Designing a nanobody against a Clostridium helix-turn-helix protein

The target is a helix-turn-helix domain-containing protein from Clostridium.

Target sequence: MSKVLFLRRGYAIPQELVADKLGISRKTLRKKEKGEGDFTKSEMIAYTDILKNYDPELTVDEIFFN

Starting nanobody: EVQLQASGGGFVQPGGSLRLSCAASGSTSSIKIMGWFRQAPGKEREFVSAIYLTEPPVSYYADSVKGRFTISRDNSKNTVYLQMNSLRAEDTATYYCAPITGRLFSGGYDYWGQGTQVTVSS

Backbone model:
């Protein structure tokens, strides 16, 4: 389980809400959250912005690179 | 109001073990994820581990502590634990517990408390 999937499920954030914000399909989001594809830089920034509503101290580096 | 108290720190030799506790009190019903963080002098805060307070109790670990640290919880005591094994000098830090619930609780770090010091030295 990736960190980003752990956080999204723990906050009960809808997959569709994240997919819409990132501009990708839910299917593509599921694959990337499982590690079956990489997030782009813009997708990582948008995902982090969503998560910052739940923990404002989160950074792209903490979520995607640590 | 939520109050968090981390405890169980101490001085330990490399390879040793410590068990940290985080007792939560007050209005805890909205907290869904609890995390452990640490900060060494002159360094930025570092994420250590997190656990769901909801069911199922799924856990997550930073790569630097995987296989050595175990997070757990006892909801009947409103307490989260961090079992730290195979401790290393780089684990030396002040350890804090905090909810991972986002901006609804933040005016900053009002809930972090003073933390508990872990010192690993030969």

All structures and binding effects here are computed rather than measured, so they may be mistaken.

Problem. Relative to the starting nanobody, would the CDR3 substitution I100Y be expected to raise or lower binding?

Solution. Raise it, most likely. The starting binder has no reliable placement on the target. In the mutant, Y100 rests against target L7, hydrogen-bonds to E62 and makes a backbone hydrogen bond to Y11. A ring with a polar tip plausibly suits this partly greasy, partly charged patch. This mutant becomes the template, the design on which substitutions are made.

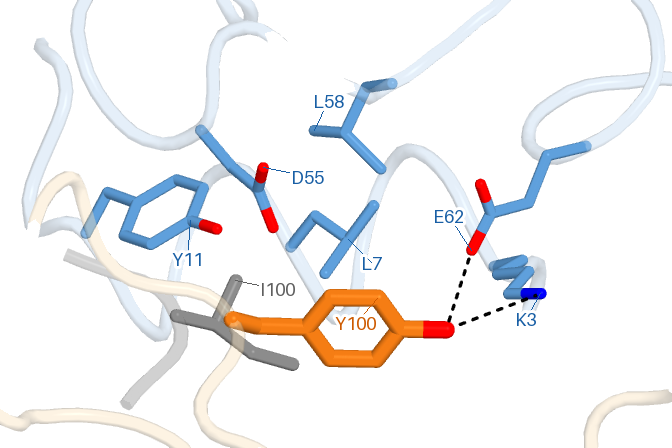
I100Y, with the old side chain gray, the new one orange and target residues, including L7, Y11 and E62, blue. Only one of the repeated predictions is pictured each time, with dashes for its possible hydrogen bonds; the text counts only contacts that most of the models share.

Problem. After Y52L, Y100I, T101R and S106G, does the binder attach better than the template?

Solution. No, it is predicted to attach less well, and the template stays. The mutant cannot be placed with confidence. It undoes the helpful Y100 and removes Y52 of CDR2, which lies against target F6, R9 and G10 and hydrogen-bonds to the backbone of F6 and G10. Either loss could contribute.

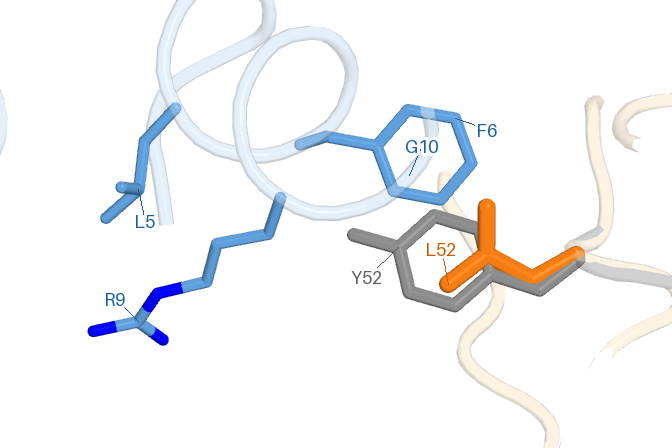
Y52L overlaid on the template's pose, near target F6, R9 and G10.

Problem. Is the combined effect of K32S, A50I, Y52S and L104K on affinity enhancing, neutral or detrimental?

Solution. Strongly detrimental, by prediction. No dependable complex emerges. Binder A50 and Y52 both touch target F6 in the template, so enlarging one and shrinking the other may spoil the fit around that ring, though neither change is isolated.

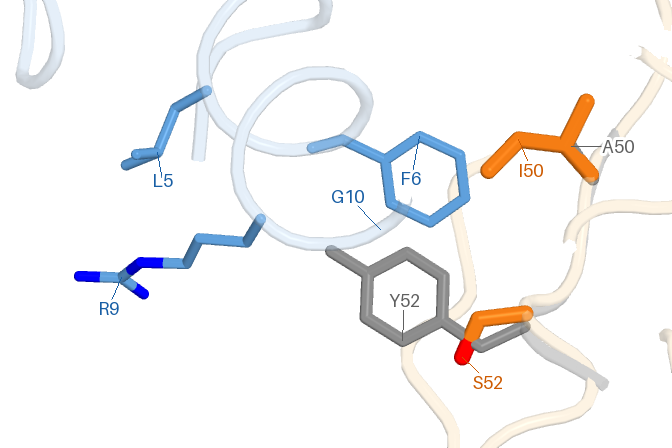
Y52S and A50I overlaid on the template's pose, near target F6, R9 and G10.

Problem. Suppose A50F and T101F are introduced. What happens to binding?

Solution. It probably weakens greatly, and the binder's position becomes uncertain. Phenylalanine may be too large where the little A50 meets target F6. It could also crowd position 101, where threonine just grazes target Y11, Y54 and D55.

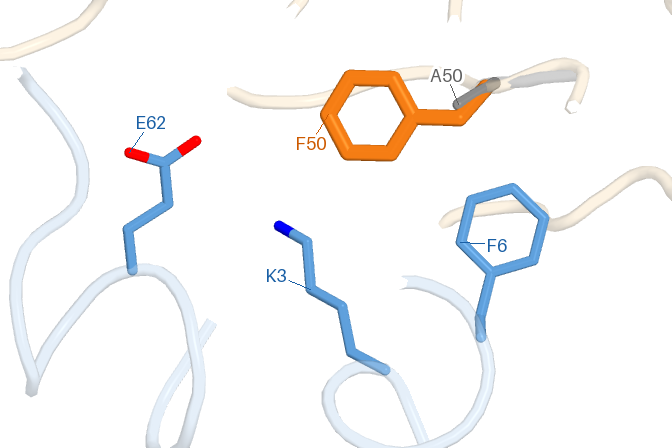
A50F overlaid on the template's pose, near target K3, F6 and E62.

Problem. Is the mutant with Y52E and T101R better, worse or the same as the template?

Solution. Far worse, as modelled, with no settled binding arrangement. Glutamate puts a charge where an aromatic ring covers target F6 and G10, while arginine adds bulk at the lightly touching position 101. Their effects cannot be separated.

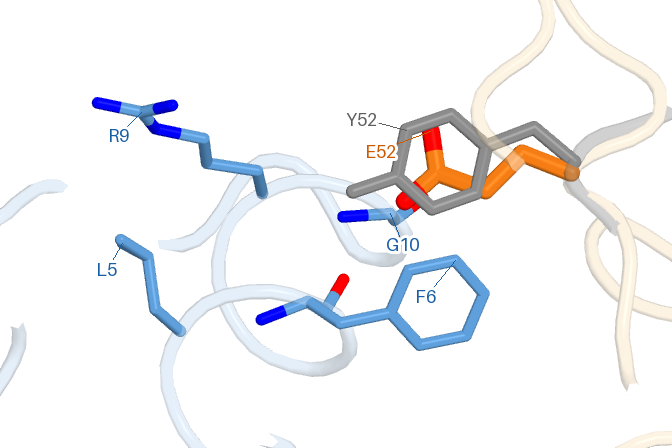
Y52E overlaid on the template's pose, near target F6, R9 and G10.

Problem. Would G102P be expected to raise or lower binding?

Solution. Neither; it likely leaves binding about unchanged. G102 in CDR3 shares a backbone-to-backbone hydrogen bond with target Y54, whereas proline makes no lasting contact. That bond seems to count for little in this pose. The template keeps glycine.

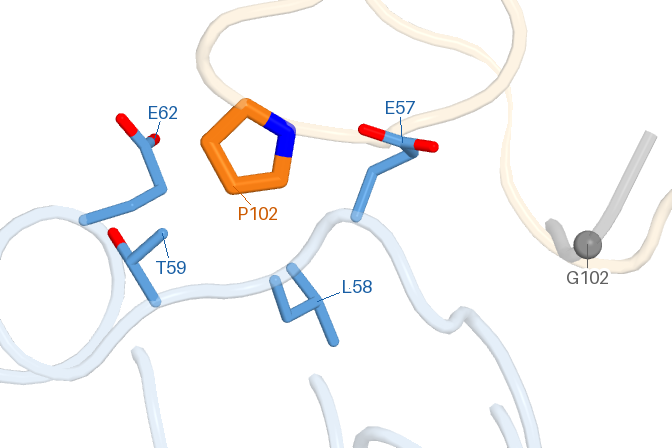
G102P, with the template overlaid on the mutant's pose, near target E57, L58 and E62.

Problem. After Y100N, does the binder attach better than before?

Solution. No, it is predicted to attach far less well, and it loses its defined placement. Asparagine can form hydrogen bonds, but it is probably too short to cover target L7 and reach E62 as tyrosine does. Polarity alone appears insufficient here.

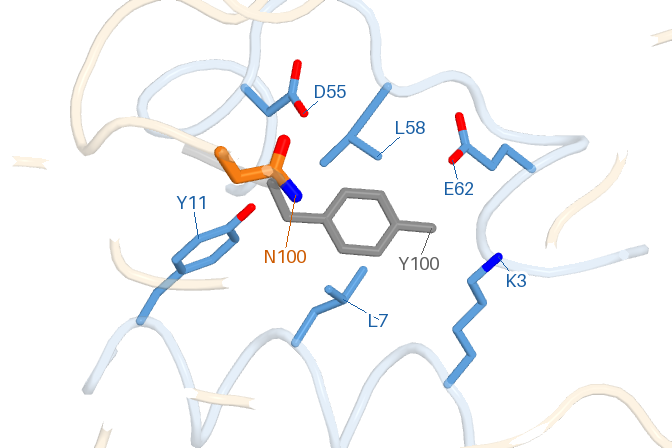
Y100N overlaid on the template's pose, near target L7, Y11 and E62.

Problem. How would you classify I51M with Y100V: enhancing, neutral or detrimental?

Solution. Detrimental to predicted affinity, leaving the complex uncertain. Binder I51 only brushes target F6, while valine at 100 offers neither tyrosine's ring nor its hydroxyl. Alongside the isoleucine result, this suggests that greasiness alone is also insufficient at 100, although I51M may share the blame.

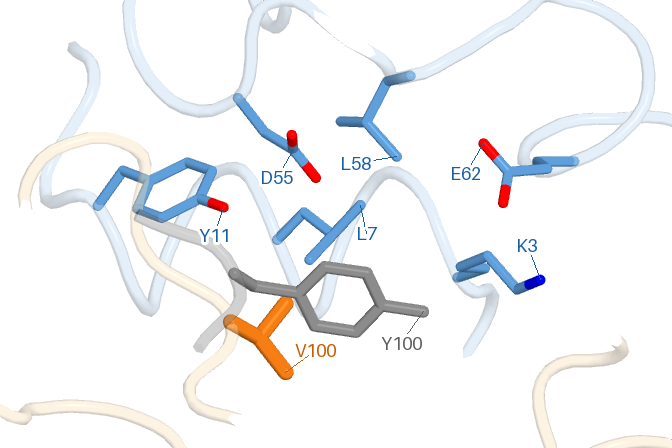
Y100V beside target L7, Y11 and E62.

Problem. Suppose I33M is introduced into CDR1. What happens to binding?

Solution. It likely improves greatly, and M33 joins the template. Methionine touches the same target residues as isoleucine, namely F6, L7, G10 and Y11, but the pose shifts. Binder Y100 now meets target F6, and binder T101 gains a backbone hydrogen bond to target Y11 and a hydrogen bond to D55. In exchange, Y100 loses its bonds to target Y11 and E62, and binder F47 leaves target K3. The flexible, unbranched chain may let the binder settle more snugly onto this hydrophobic patch.

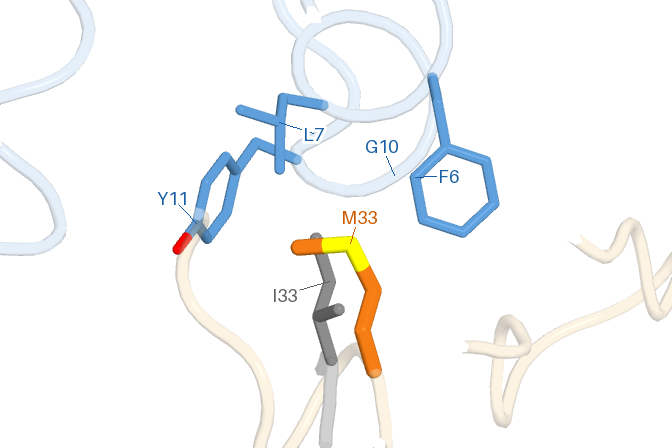
I33M beside target F6, L7, G10 and Y11.

Problem. Is the L104N mutant better, worse or the same as the template?

Solution. Far worse, by prediction, with no trustworthy placement. Binder L104 scarcely reaches target E62, so the contacts do not explain the drop. A hydrophobic residue here might help CDR3 hold its shape.

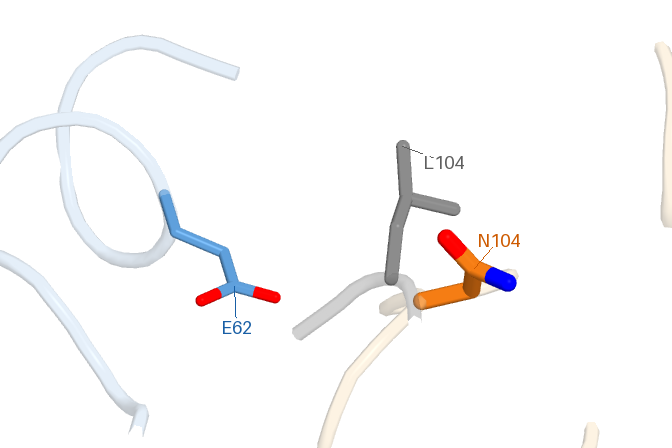
L104N beside target E62.

Problem. Would I51L be expected to raise or lower binding?

Solution. Lower it sharply, most likely. The pose becomes unreliable, although the side chain keeps its size and I51 only skims target F6. That faint contact cannot account for the result; perhaps isoleucine's branching supports CDR2.

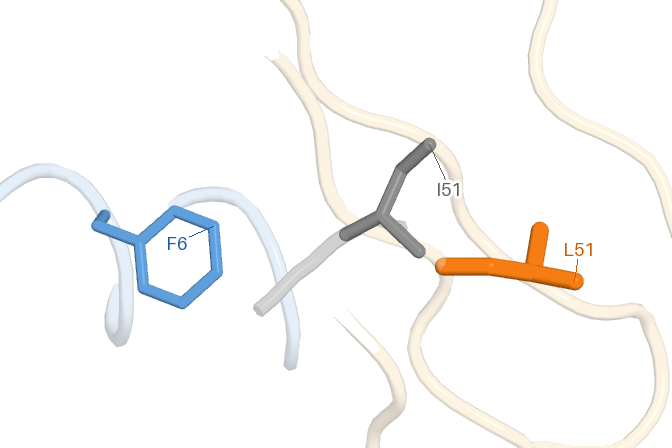
I51L beside target F6.

Problem. After Y52L, S59Q, T101V and R103W, does the binder attach better?

Solution. No, it is expected to attach much less well, and no clear complex forms. In the template, R103 lies along target D55, E57, L58 and E62 and forms a salt bridge with D55, to which binder T101 also hydrogen-bonds. Tryptophan lacks the charge and valine the hydroxyl, plausibly a poor match for this acidic patch. The CDR2 substitutions may add to the cost.

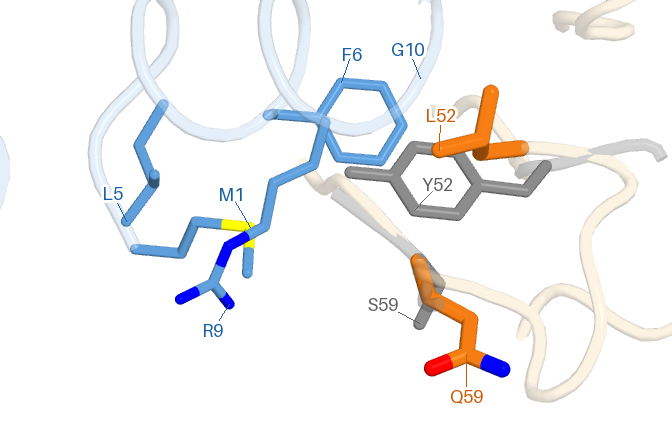
Y52L and S59Q overlaid on the template's pose, near target M1, F6, R9 and G10.

Problem. Is the effect of Y52E with Y100V enhancing, neutral or detrimental?

Solution. Strongly detrimental, as computed. The binder has no convincing position once both rings are gone, Y52 from target F6, R9 and G10, and Y100 from target F6 and L7. Stripping so much cover from F6 is a plausible cause.

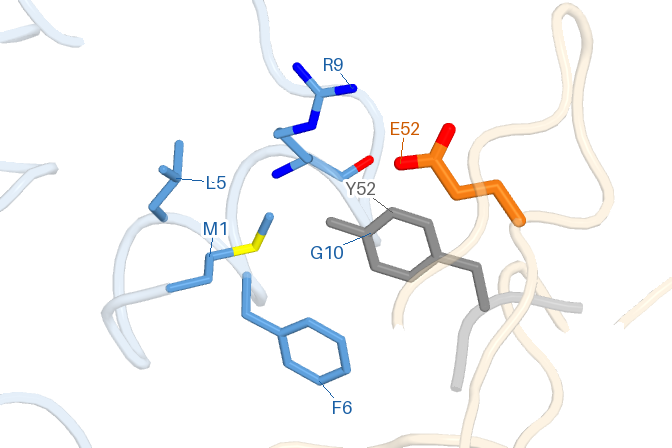
Y52E beside target F6, R9 and G10.

Problem. Suppose G102P is introduced into the template that now carries M33. What happens?

Solution. Binding probably weakens greatly, and the placement becomes doubtful. In the shifted pose, G102 makes a backbone hydrogen bond to target K3. Proline stiffens the backbone and lacks an amide hydrogen, which this arrangement may not tolerate. A substitution that is neutral in one pose can be costly in another.

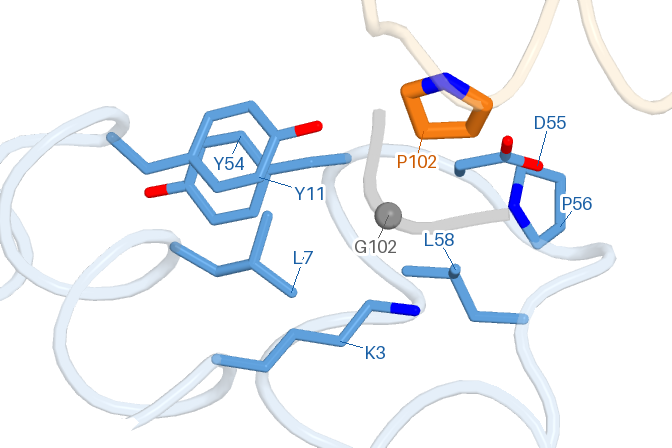
G102P overlaid on the template's pose, near target K3, Y11 and D55.

Problem. Is the mutant with T54H and E55D better, worse or the same as the template?

Solution. Better, as modelled, and both substitutions are kept. Neither original CDR2 residue holds a steady contact. H54 hydrogen-bonds to the backbone of target G10, perhaps through its longer reach, and binder K32 comes to rest on target Y11. Binder D55 still makes no lasting contact, but the pair must share the credit.

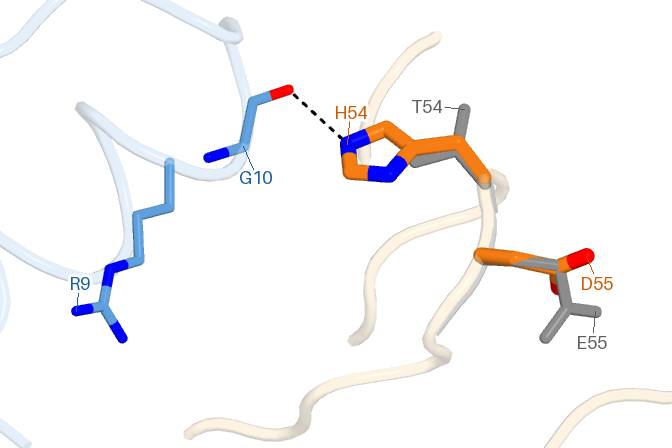
T54H and E55D beside target R9 and G10.

Problem. Would T101I with R103P be expected to raise or lower binding?

Solution. Lower it a great deal, most likely, leaving no reliable pose. The mutant removes the hydroxyl beside target D55 and the arginine that now forms salt bridges with target D55 and E57. This again suggests that the acidic patch needs polar partners, though proline may also distort CDR3.

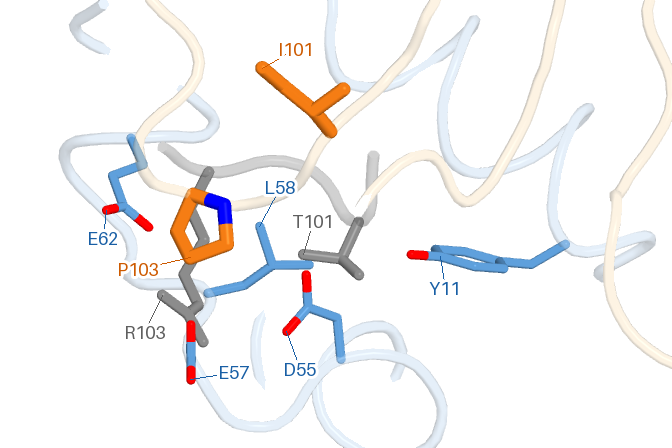
R103P and T101I beside target Y11, D55, E57 and E62.

Problem. After Y52A, P57M, T101S and L104M, does the binder attach better than before?

Solution. Yes, it is predicted to attach better, and all four enter the template. A52 gives up tyrosine's hydrogen bonds and only grazes target F6 and G10, but its neighbours engage target R9. Binder H54 moves its hydrogen bond from the backbone of G10 to that of R9, binder D55 forms a salt bridge with R9, and binder V58 leans against it. Removing the ring may make room for this, so Y52 is dispensable in this setting. Binder S101 preserves threonine's contacts, M57 brushes target M1, and M104 has no steady partner. No single substitution can claim the gain.

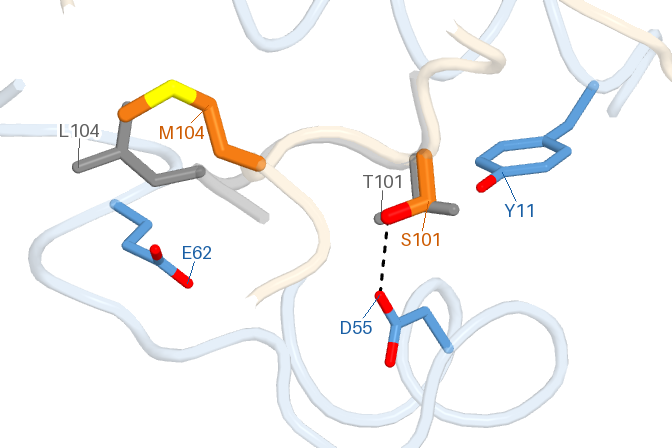
T101S and L104M beside target Y11, D55 and E62.

Problem. How would you classify H54P with S101R: enhancing, neutral or detrimental?

Solution. Detrimental, by prediction. P54 loses the hydrogen bond to the backbone of target R9. R101 keeps the backbone bond to target Y11 and still touches target D55, but no longer hydrogen-bonds to it, suggesting that opposite charge cannot replace fit. The salt bridge from binder D55 to target R9 also disappears, as does a hydrogen bond from binder Y100 to target K3.

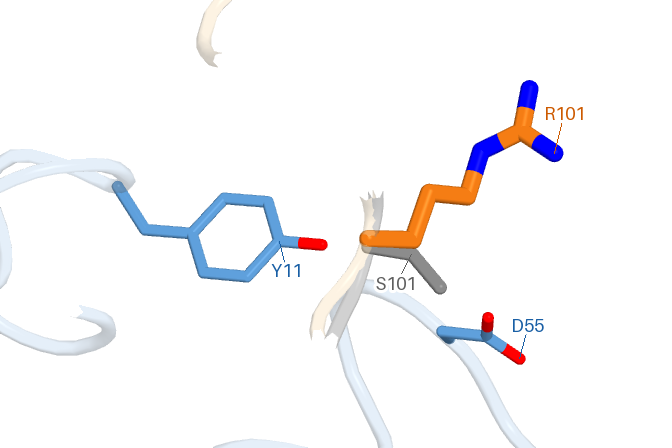
S101R beside target Y11 and D55.

Problem. Suppose M33K, V58I, S59M and R103Y are introduced. What happens to binding?

Solution. It probably weakens greatly, with no credible placement, so the template stands. K33 brings a charge to the hydrophobic patch around target F6 and L7, and Y103 cannot form a salt bridge with target D55. Both are plausible causes, though the changes at 58 and 59, near target M1 and F6, could matter too.

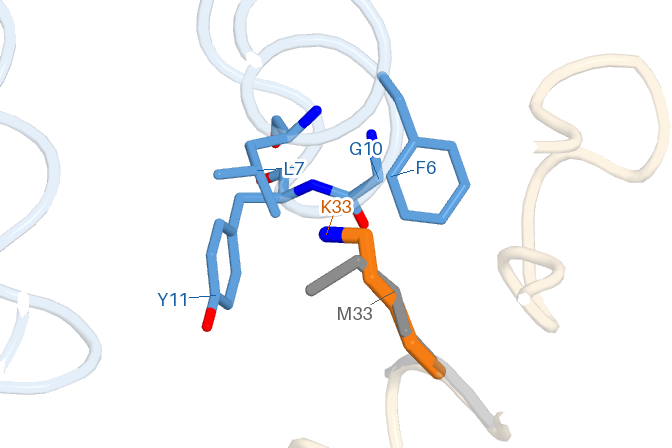
M33K overlaid on the template's pose, near target F6, L7, G10 and Y11.

The best design carries I33M, Y52A, T54H, E55D, P57M, I100Y, T101S and L104M. It has a confidently modelled interface and is predicted to bind far better than the starting nanobody.

Final nanobody: EVQLQASGGGFVQPGGSLRLSCAASGSTSSIKMMGWFRQAPGKEREFVSAIALHDPMVSYYADSVKGRFTISRDNSKNTVYLQMNSLRAEDTATYYCAPYSGRMFSGGYDYWGQGTQVTVSS

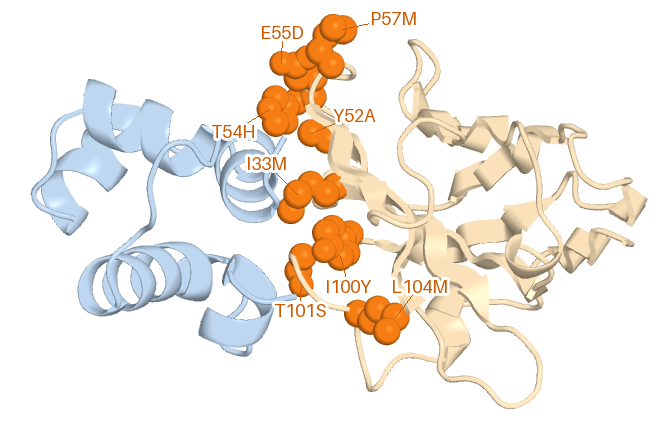
The final complex, with the target pale blue, the binder pale orange and side chains that differ from the start as orange spheres.

The predictions favor a binder that covers the target's F6, L7, G10 and Y11 with a flexible hydrophobic side chain, methionine, at position 33. Around it, binder A50, V58, Y100 and framework Y60 enclose target F6, while binder K32 lies on target Y11. Position 100 does best with tyrosine, which both packs and hydrogen-bonds, in the final design to target K3.

They also favor matched partners for the target's charges. Target R9 is met by histidine at 54 and aspartate at 55, with a small residue at 52. The acidic patch around target D55 is met by a small hydroxyl side chain at 101 and arginine at 103, with glycine between them bonding through its backbone to target K3.

Single substitutions argue against asparagine at 100 or 104, leucine at 51 and, once M33 is present, proline at 102, so even residues that hardly touch the target deserve care. With less certainty, the combined mutants warn against charge at 33, bulk at 50 or 101, proline at 54 and giving up the arginine at 103.